Designing an antibody against a Lactobacillales heme-binding protein

The target is a heme-binding protein from Lactobacillales, or possibly one domain of it.

Target sequence: MAGRKESPWLERKERTVLESGHSSLYVYAQKDRDIQFAKWAQDEHYAVCGGGFPIIEDREVTGAICVSGLAHLEDHKVITEVLKQMI

The site includes a strand, a nearby helix and the target's amino-terminal segment. The binder is an antibody Fv.

Starting design: VH: EVQLVESGGGLVQPGRSLRLSCTASGFTSSDYFMSWVRQAPGKGLEWVAEIDNKLGSYHTEYAESVKGRFTISRDDSKSIVYLQMNSLRTEDTALYYCTRDIHISISFIPLTLSFADVWGKGTTVTVSS VL: DIQMTQSPSSVSASVGDRVTITCRASQSISFAFNWYQQKPGKAPKLLIYAADILQSGVPSRFSGSGSGTDFTLTISSLQPEDFASYFCQQTYSYPLTFGGGTKVEME

Co-folded model of the target and the binder:
Amino acid sequence: MAGRKESPWLERKERTVLESGHSSLYVYAQKDRDIQFAKWAQDEHYAVCGGGFPIIEDREVTGAICVSGLAHLEDHKVITEVLKQMI
Amino acid sequence: EVQLVESGGGLVQPGRSLRLSCTASGFTSSDYFMSWVRQAPGKGLEWVAEIDNKLGSYHTEYAESVKGRFTISRDDSKSIVYLQMNSLRTEDTALYYCTRDIHISISFIPLTLSFADVWGKGTTVTVSS
Amino acid sequence: DIQMTQSPSSVSASVGDRVTITCRASQSISFAFNWYQQKPGKAPKLLIYAADILQSGVPSRFSGSGSGTDFTLTISSLQPEDFASYFCQQTYSYPLTFGGGTKVEME
Repeated sequence: MAGRKESPWLERKERTVLESGHSSLYVYAQKDRDIQFAKWAQDEHYAVCGGGFPIIEDREVTGAICVSGLAHLEDHKVITEVLKQMI
Repeated sequence: EVQLVESGGGLVQPGRSLRLSCTASGFTSSDYFMSWVRQAPGKGLEWVAEIDNKLGSYHTEYAESVKGRFTISRDDSKSIVYLQMNSLRTEDTALYYCTRDIHISISFIPLTLSFADVWGKGTTVTVSS
Repeated sequence: DIQMTQSPSSVSASVGDRVTITCRASQSISFAFNWYQQKPGKAPKLLIYAADILQSGVPSRFSGSGSGTDFTLTISSLQPEDFASYFCQQTYSYPLTFGGGTKVEME
């Protein structure tokens, strides 16, 4: 049985990471150079801001880790430490 | 620099109302989930209510003991979180803390972690005849 | 509702002692679990989130372990500033619930 998961904030960040193949901060930083990312910045289905990070397995994006409230994360400790829990 | 300051507590009679405020500074409030947690005198901690960030469309959750009586809300333009407390009971007597919450979700794990990384000093509500 | 049973309710200890506090969930909560410290007259402070991840600025003498239903907070060598109450919390499902607390006091 699944724990707490349902939220628009998660879906929006997750979509941004999975469809771009990049962190949501990367998408934010590149939005002035990429017309698609600029459109996403205006689209309620995406979150063009920090806090979304790709999970890469065998050089492929297989998922995302999403953090609320770290819109422009400059310290990767939270992400690294959560990944260690996945053993 | 990150700070939460609660206010609006006081002594009230059962059945009356109070509105608590939590003023946030040092961070962009609209990015964070926020909560109220209370602590009755000499007792442990009790989660009361939570309000999502802007991306989460400000969705709310409540403890059963306060549902229908308390309303959490926020005004991000002022960086304030509110707790409207109606139909107060003696068992609502507590020190009320405002918290800033971090949520972490992992797409292939059906689980959202959360924790309160910043707490205010609290504001005291006493409900007594 | 998920009940968090914390033990012991209090412990008397001396500076330098190893202190262990446990918390048991009434159902599996995976690693959706936190520890908070509360000094007398102060607000709680986050120590550990996700069962074993140390919050920034928390001394390395604190450690957490566990997954599922049984969780442990360990202070490897108690310091004077560690005399406080400690609360566990589950965040697996609403309502979020805390343990009853453990008071660590000077022997």

Binder residues are marked heavy or light, and unmarked residues belong to the target. Numbering is sequential along each chain. At the start, the CDR-H3 loop makes backbone hydrogen bonds along the strand from Ala64 to Ser68. All structures and outcomes here are computed predictions, and none has been tested experimentally. Each mutant is made from the best design so far, the incumbent, and compared with it.

1. Problem: Good or bad for predicted binding: heavy Ser105 to Lys with light Tyr92 to His? Solution: Neither, so the incumbent stays. Heavy Lys105 keeps the packing against Leu10 and the backbone hydrogen bond to Cys66, which may explain why such a different side chain is tolerated. Light His92 only grazes Gly3 and Arg4, whereas tyrosine rests against Ala2 and Gly3.

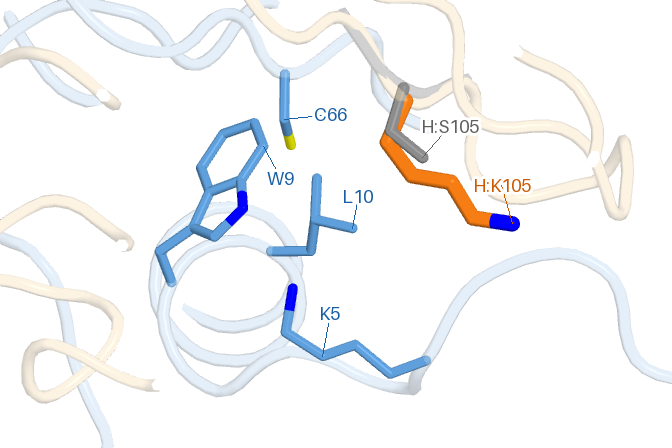
Heavy Ser105 to Lys, with the old side chain gray, the new one orange, and target Lys5, Trp9, Leu10 and Cys66 blue. Throughout, dashed lines are the polar contacts of just the one model drawn; the text goes by what most predictions agree on, which may be fewer bonds.

2. Problem: Does a mutant with heavy Tyr32 to Thr, heavy Leu55 to Met and light Phe31 to Gln gain or lose predicted affinity? Solution: It gains, and becomes the incumbent. Heavy Thr32 still meets Gly69, and light Gln31 still meets Gln85. Heavy Met55 lies against Trp9 but loses the backbone bond to it and the contacts with Arg12 and Ala47. Elsewhere, heavy Ser105 gains a hydrogen bond to Glu6. Polar side chains may suit the two formerly aromatic positions, but no single mutation can be credited.

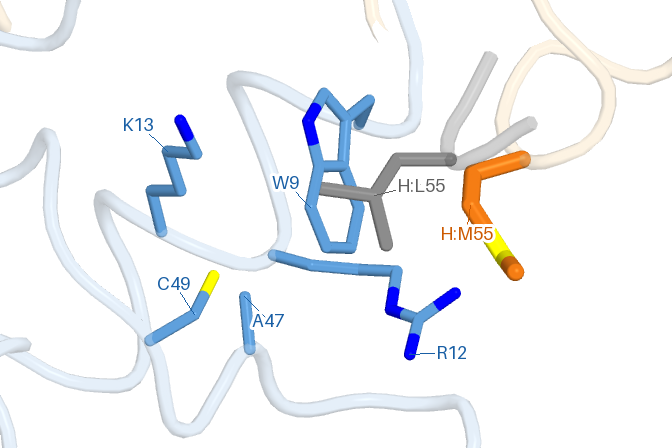
Heavy Leu55 to Met, with target Trp9, Arg12 and Ala47.

3. Problem: Would light Asp52 to Asn with light Tyr92 to Phe be a gain or a loss for modelled binding? Solution: A gain, and both mutations carry forward. Light Phe92 keeps the packing along Met1 to Gly3 and the backbone bond with Arg4, giving up a hydrogen bond to Gly3. Light Asn52 only brushes Gln85, which now hydrogen-bonds to light Gln31 instead. Removing a negative charge near a helix that carries Glu81 might help, though the contacts leave the cause open.

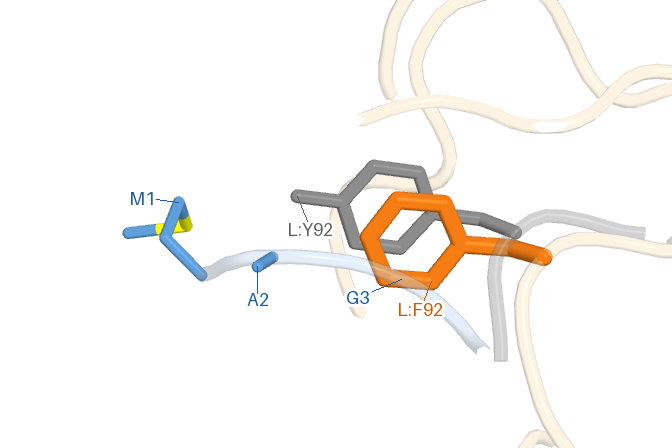
Light Tyr92 to Phe, with target Met1, Ala2 and Gly3.

4. Problem: Would dropping the mutant with heavy Asp52 to Glu and heavy Asn53 to Met mean missing a better binder? Solution: No, it is predicted to bind about the same, and the incumbent stays. Either acid at heavy 52 hydrogen-bonds to Ser7, and either residue at heavy 53 sits against Trp9.

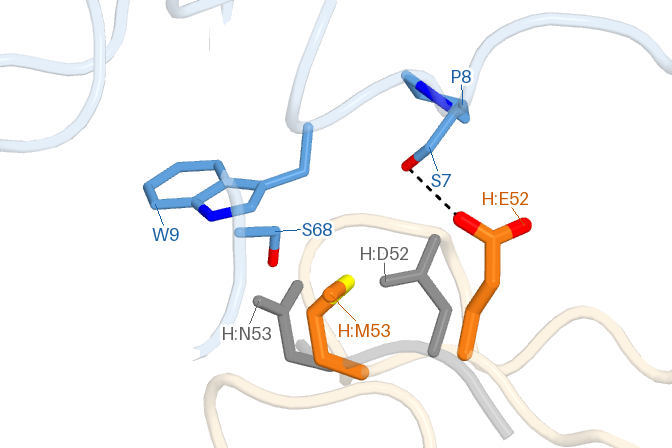
Heavy Asp52 to Glu and heavy Asn53 to Met, with target Ser7, Pro8 and Trp9.

5. Problem: Relative to the incumbent, does heavy Asn53 to Met with heavy Thr112 to Asn lose or gain predicted affinity? Solution: It loses a great deal. Heavy Met53 keeps the Trp9 contact, and heavy Asn112, like threonine, only skims Arg4 and Lys5. CDR-H1 trades contacts with Ser7, Ser68 and Gly69 for Trp9 and His72. The contacts at the mutated positions do not explain so large a loss.

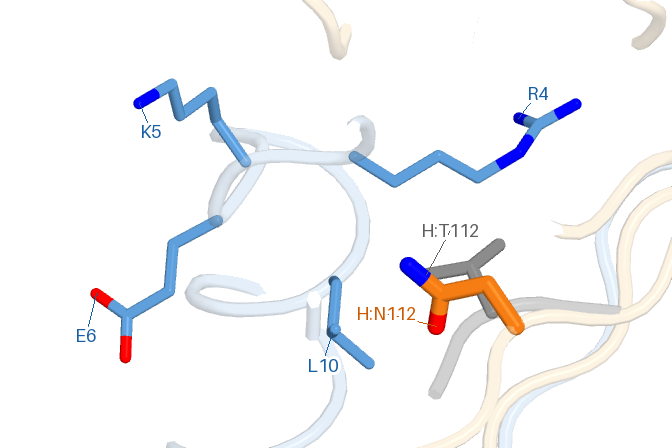
Heavy Thr112 to Asn, with target Arg4, Lys5 and Glu6.

6. Problem: With heavy Asp31 to Gly, heavy Ile102 to Tyr and heavy Asp117 to Gly, would the modelled complex be more or less stable? Solution: Less stable. Heavy Tyr102 keeps Gly69 but exchanges packing on Leu70 for a hydrogen bond to Glu74. Heavy Gly31 retains the backbone bond to Ser68, while heavy Gly117 loses a faint contact with Leu70. Lost hydrophobic packing or the flexibility of two glycines could be responsible.

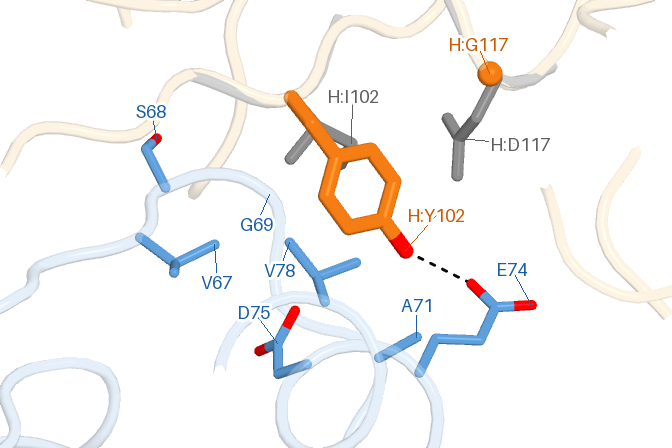
Heavy Ile102 to Tyr and heavy Asp117 to Gly, with target Gly69, Glu74 and Val78.

7. Problem: Good or bad for predicted binding: heavy Ser114 to Phe, light Tyr49 to Glu and light Ser56 to Tyr? Solution: Bad. The pose shifts, heavy Phe114 loses serine's hydrogen bond to Arg4, and light Tyr56 loses a marginal contact with Lys77. Light Glu49 hardly reaches Val78, against which tyrosine packs. A carboxylate is probably a poor replacement for a ring beside this nonpolar residue.

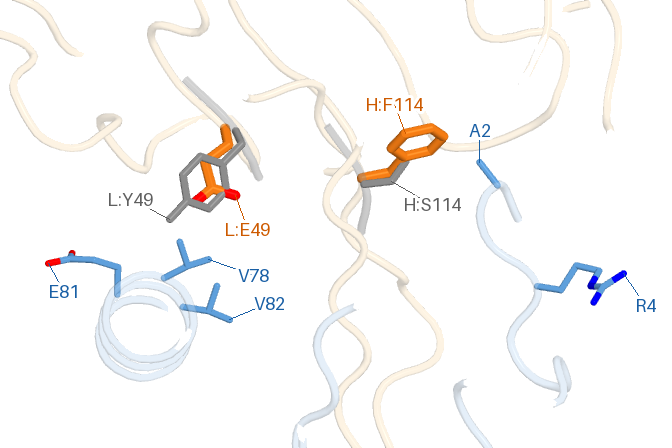
Light Tyr49 to Glu and heavy Ser114 to Phe, with target Ala2, Arg4 and Val78.

8. Problem: Would heavy Ile109 to Phe, light Tyr49 to Ala and light Ser56 to Ala be a gain or a loss for computed binding? Solution: A large loss. Heavy Phe109 still lies against Met86, and light 56 remains peripheral. Light Ala49 loses Val78 altogether. This again suggests that the framework tyrosine provides useful packing, although neither mutant isolates it.

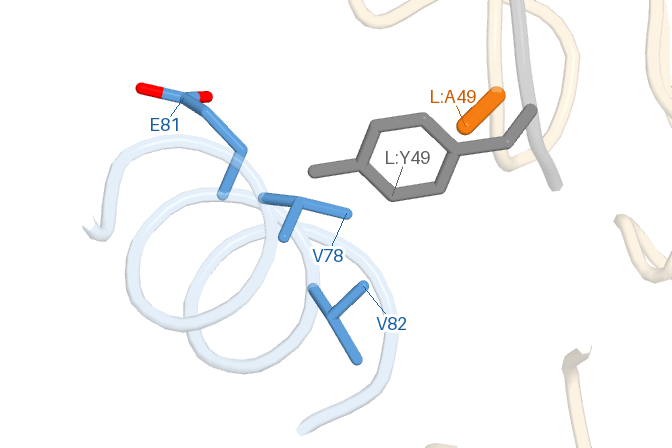
Light Tyr49 to Ala, with target Val78, Glu81 and Val82.

9. Problem: Would discarding heavy Asp52 to Glu with heavy Thr112 to Asn mean missing a better binder? Solution: No, predicted binding declines. Heavy Glu52 keeps the Ser7 bond and adds a salt bridge to Lys5, while heavy Asn112 settles against Arg4. Heavy Glu50 switches its salt bridge from Arg4 to Lys5, and heavy Ile104 loses Ile65. These exchanges give no clear cause, but heavy Asn112 now appears in two losing mutants.

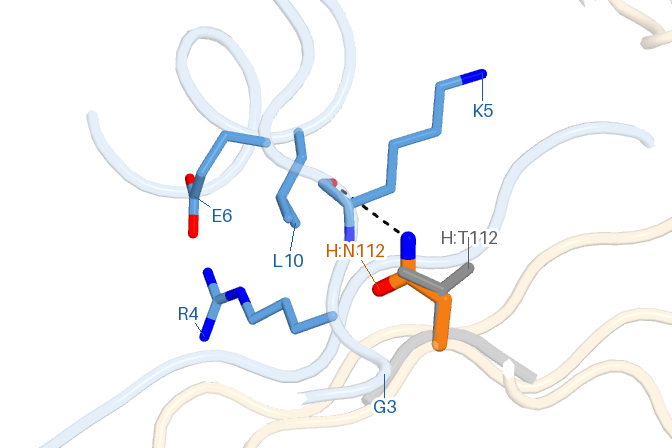
Heavy Thr112 to Asn, with target Gly3, Arg4, Lys5 and Glu6.

10. Problem: Compared with the incumbent, does heavy Asp52 to Asn with heavy Ser107 to Val lose or gain predicted affinity? Solution: It loses heavily. Heavy Asn52 no longer hydrogen-bonds to Ser7. Heavy Val107 keeps the Glu14 contact and backbone pairing with Ala64, but has no hydroxyl for serine's second bond to that backbone. Heavy Ser105 also loses Glu6. Any of these missing polar contacts may contribute.

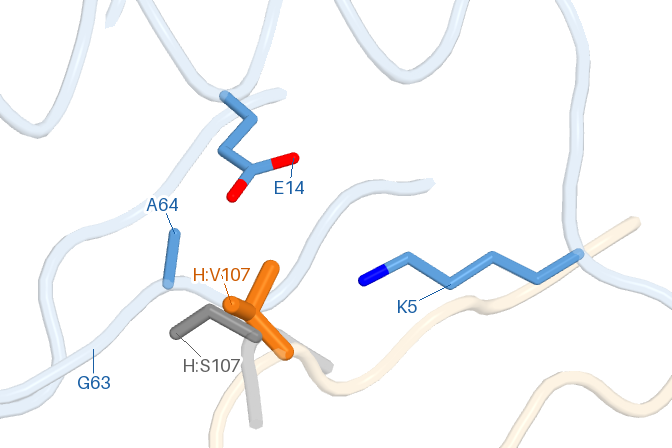
Heavy Ser107 to Val, with target Glu14, Gly63 and Ala64.

11. Problem: If heavy Ile102 to Leu, heavy Ile104 to Asp and heavy Ser105 to Asp went into the binder, would the complex be more or less stable? Solution: It is predicted to be far less stable. No reliable pose emerges, so the new contacts are unknown. In the incumbent, heavy Ile104 nestles among Ile65, Val67 and Val78, and heavy Ser105 bonds to Glu6. The aspartates would plausibly bury one charge in a hydrophobic patch and set another against a like charge.

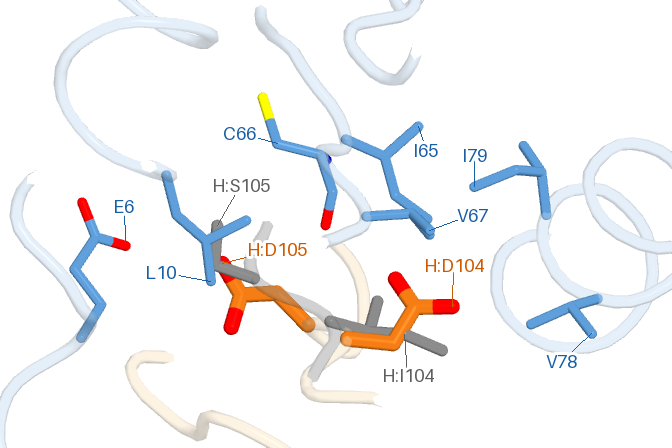
Heavy Ile104 to Asp and heavy Ser105 to Asp, laid onto the incumbent's pose, with target Glu6, Ile65, Val67 and Val78.

12. Problem: Good or bad for modelled binding: heavy Phe33 to Leu with heavy Met55 to Val? Solution: Bad. Heavy Val55 preserves the contacts that methionine makes in the incumbent, with Trp9 and Arg12. Heavy Leu33 loses the ring's packing on Ser7 and only grazes Trp9 and Ser68. That may be the costlier change, but the two are not separated.

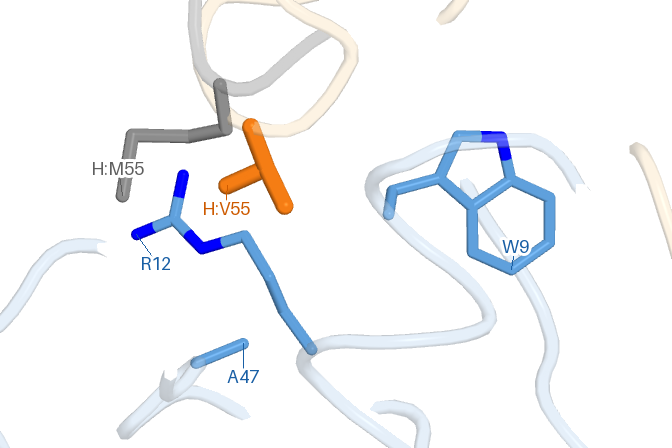
Heavy Met55 to Val, with target Trp9, Arg12 and Ala47.

13. Problem: Does heavy Thr112 to Asn alone gain or lose predicted affinity? Solution: It loses. Where threonine only skims the target, asparagine hydrogen-bonds to the Arg4 backbone and packs against Glu6, so the contacts do not explain the result. Perhaps branched threonine supports the loop's shape better. The same mutation may account for part of the losses in mutants 5 and 9.

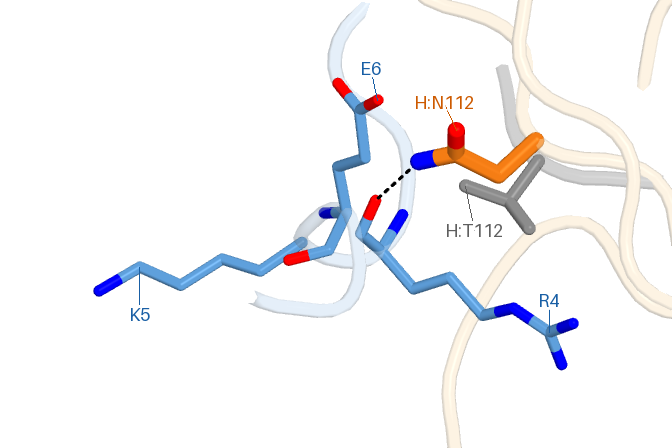
Heavy Thr112 to Asn, with target Arg4, Lys5 and Glu6.

14. Problem: Would heavy Phe108 to Leu be a gain or a loss for predicted binding? Solution: A gain, and this mutant becomes the incumbent. In the previous incumbent the ring only brushes Thr62 and Gly63, whereas leucine packs against Ile55 and Thr62. Heavy Thr112 also closes on Arg4 and Glu6, though a few contacts elsewhere lapse. The smaller aliphatic side chain appears to fit this strand surface better.

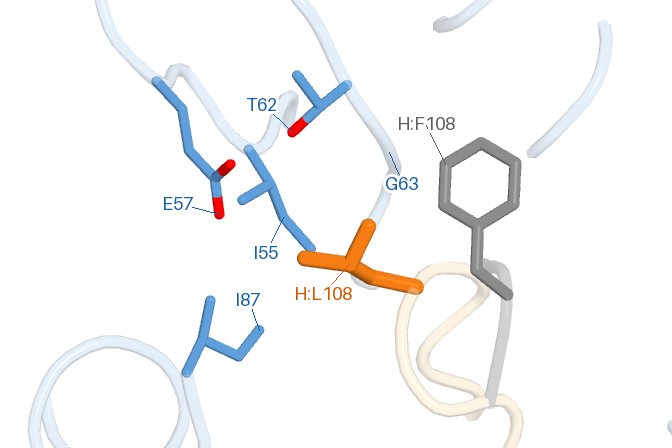
Heavy Phe108 to Leu, with target Ile55, Thr62 and Gly63.

15. Problem: Would leaving out heavy Ile102 to Leu, light Tyr49 to Phe and light Thr91 to Tyr mean missing a better binder? Solution: No, predicted binding falls sharply. Heavy Leu102 makes only glancing contacts, where isoleucine packs against Gly69 and Leu73. Light Phe49 keeps Val78, and light Tyr91 still bonds to Arg4 through its backbone. Heavy Ser105, heavy Ile106 and heavy Leu108 lose Glu6, Met86 and Thr62 respectively, suggesting that CDR-H3 sits less well despite some new backbone bonds.

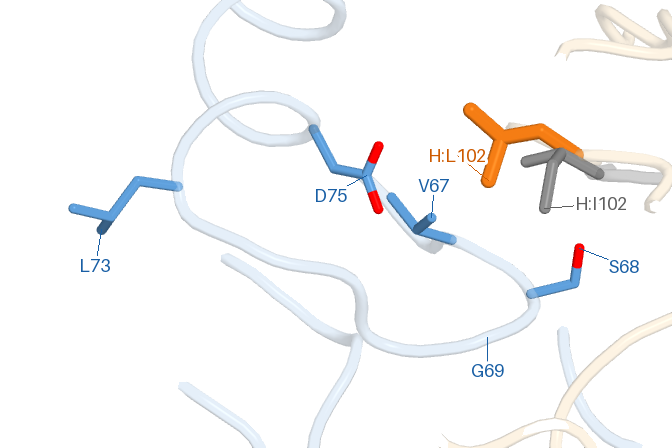
Heavy Ile102 to Leu, with target Val67, Ser68, Gly69 and Leu73.

The best design overall is mutant 14, predicted to bind far better than the start and modelled with a confident interface. It carries heavy Tyr32 to Thr, heavy Leu55 to Met, heavy Phe108 to Leu, light Phe31 to Gln, light Asp52 to Asn and light Tyr92 to Phe.

Final design: VH: EVQLVESGGGLVQPGRSLRLSCTASGFTSSDTFMSWVRQAPGKGLEWVAEIDNKMGSYHTEYAESVKGRFTISRDDSKSIVYLQMNSLRTEDTALYYCTRDIHISISLIPLTLSFADVWGKGTTVTVSS VL: DIQMTQSPSSVSASVGDRVTITCRASQSISQAFNWYQQKPGKAPKLLIYAANILQSGVPSRFSGSGSGTDFTLTISSLQPEDFASYFCQQTFSYPLTFGGGTKVEME

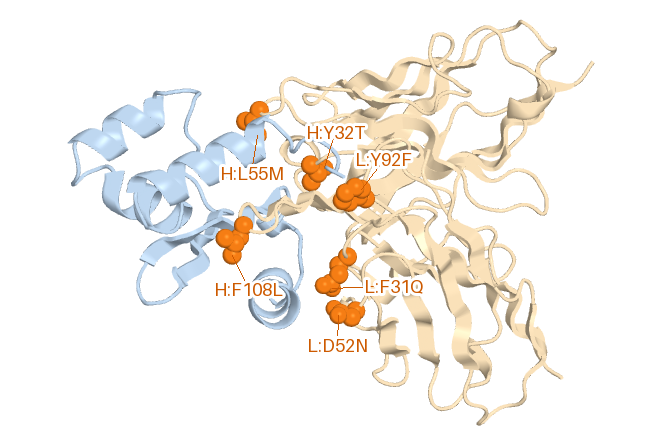
The final complex, with the target pale blue, the binder pale orange and side chains that differ from the start as orange spheres.

For this target, the predictions favor a CDR-H3 whose backbone pairs with Ser68, Cys66 and Ala64 through heavy 103, 105 and 107. Aliphatic side chains flank these bonds: heavy Ile102 on Gly69 and Leu73, heavy Ile104 on Val67 and Val78, heavy Ile106 on Ile65, Val82 and Met86, and heavy Leu108 on Ile55. The favored design also has aromatic rings at heavy 33, light 49 and light 92, serines at heavy 107 and 114 for hydrogen bonding, and an acid at heavy 52 facing Ser7.

Only two preferences rest on single mutations: leucine over phenylalanine at heavy 108, and threonine over asparagine at heavy 112. With less certainty, the combined mutants argue against acids at heavy 104 and 105, replacing heavy Ile102, removing the hydroxyl at heavy 107 or 114, and losing the ring at heavy 33 or light 49.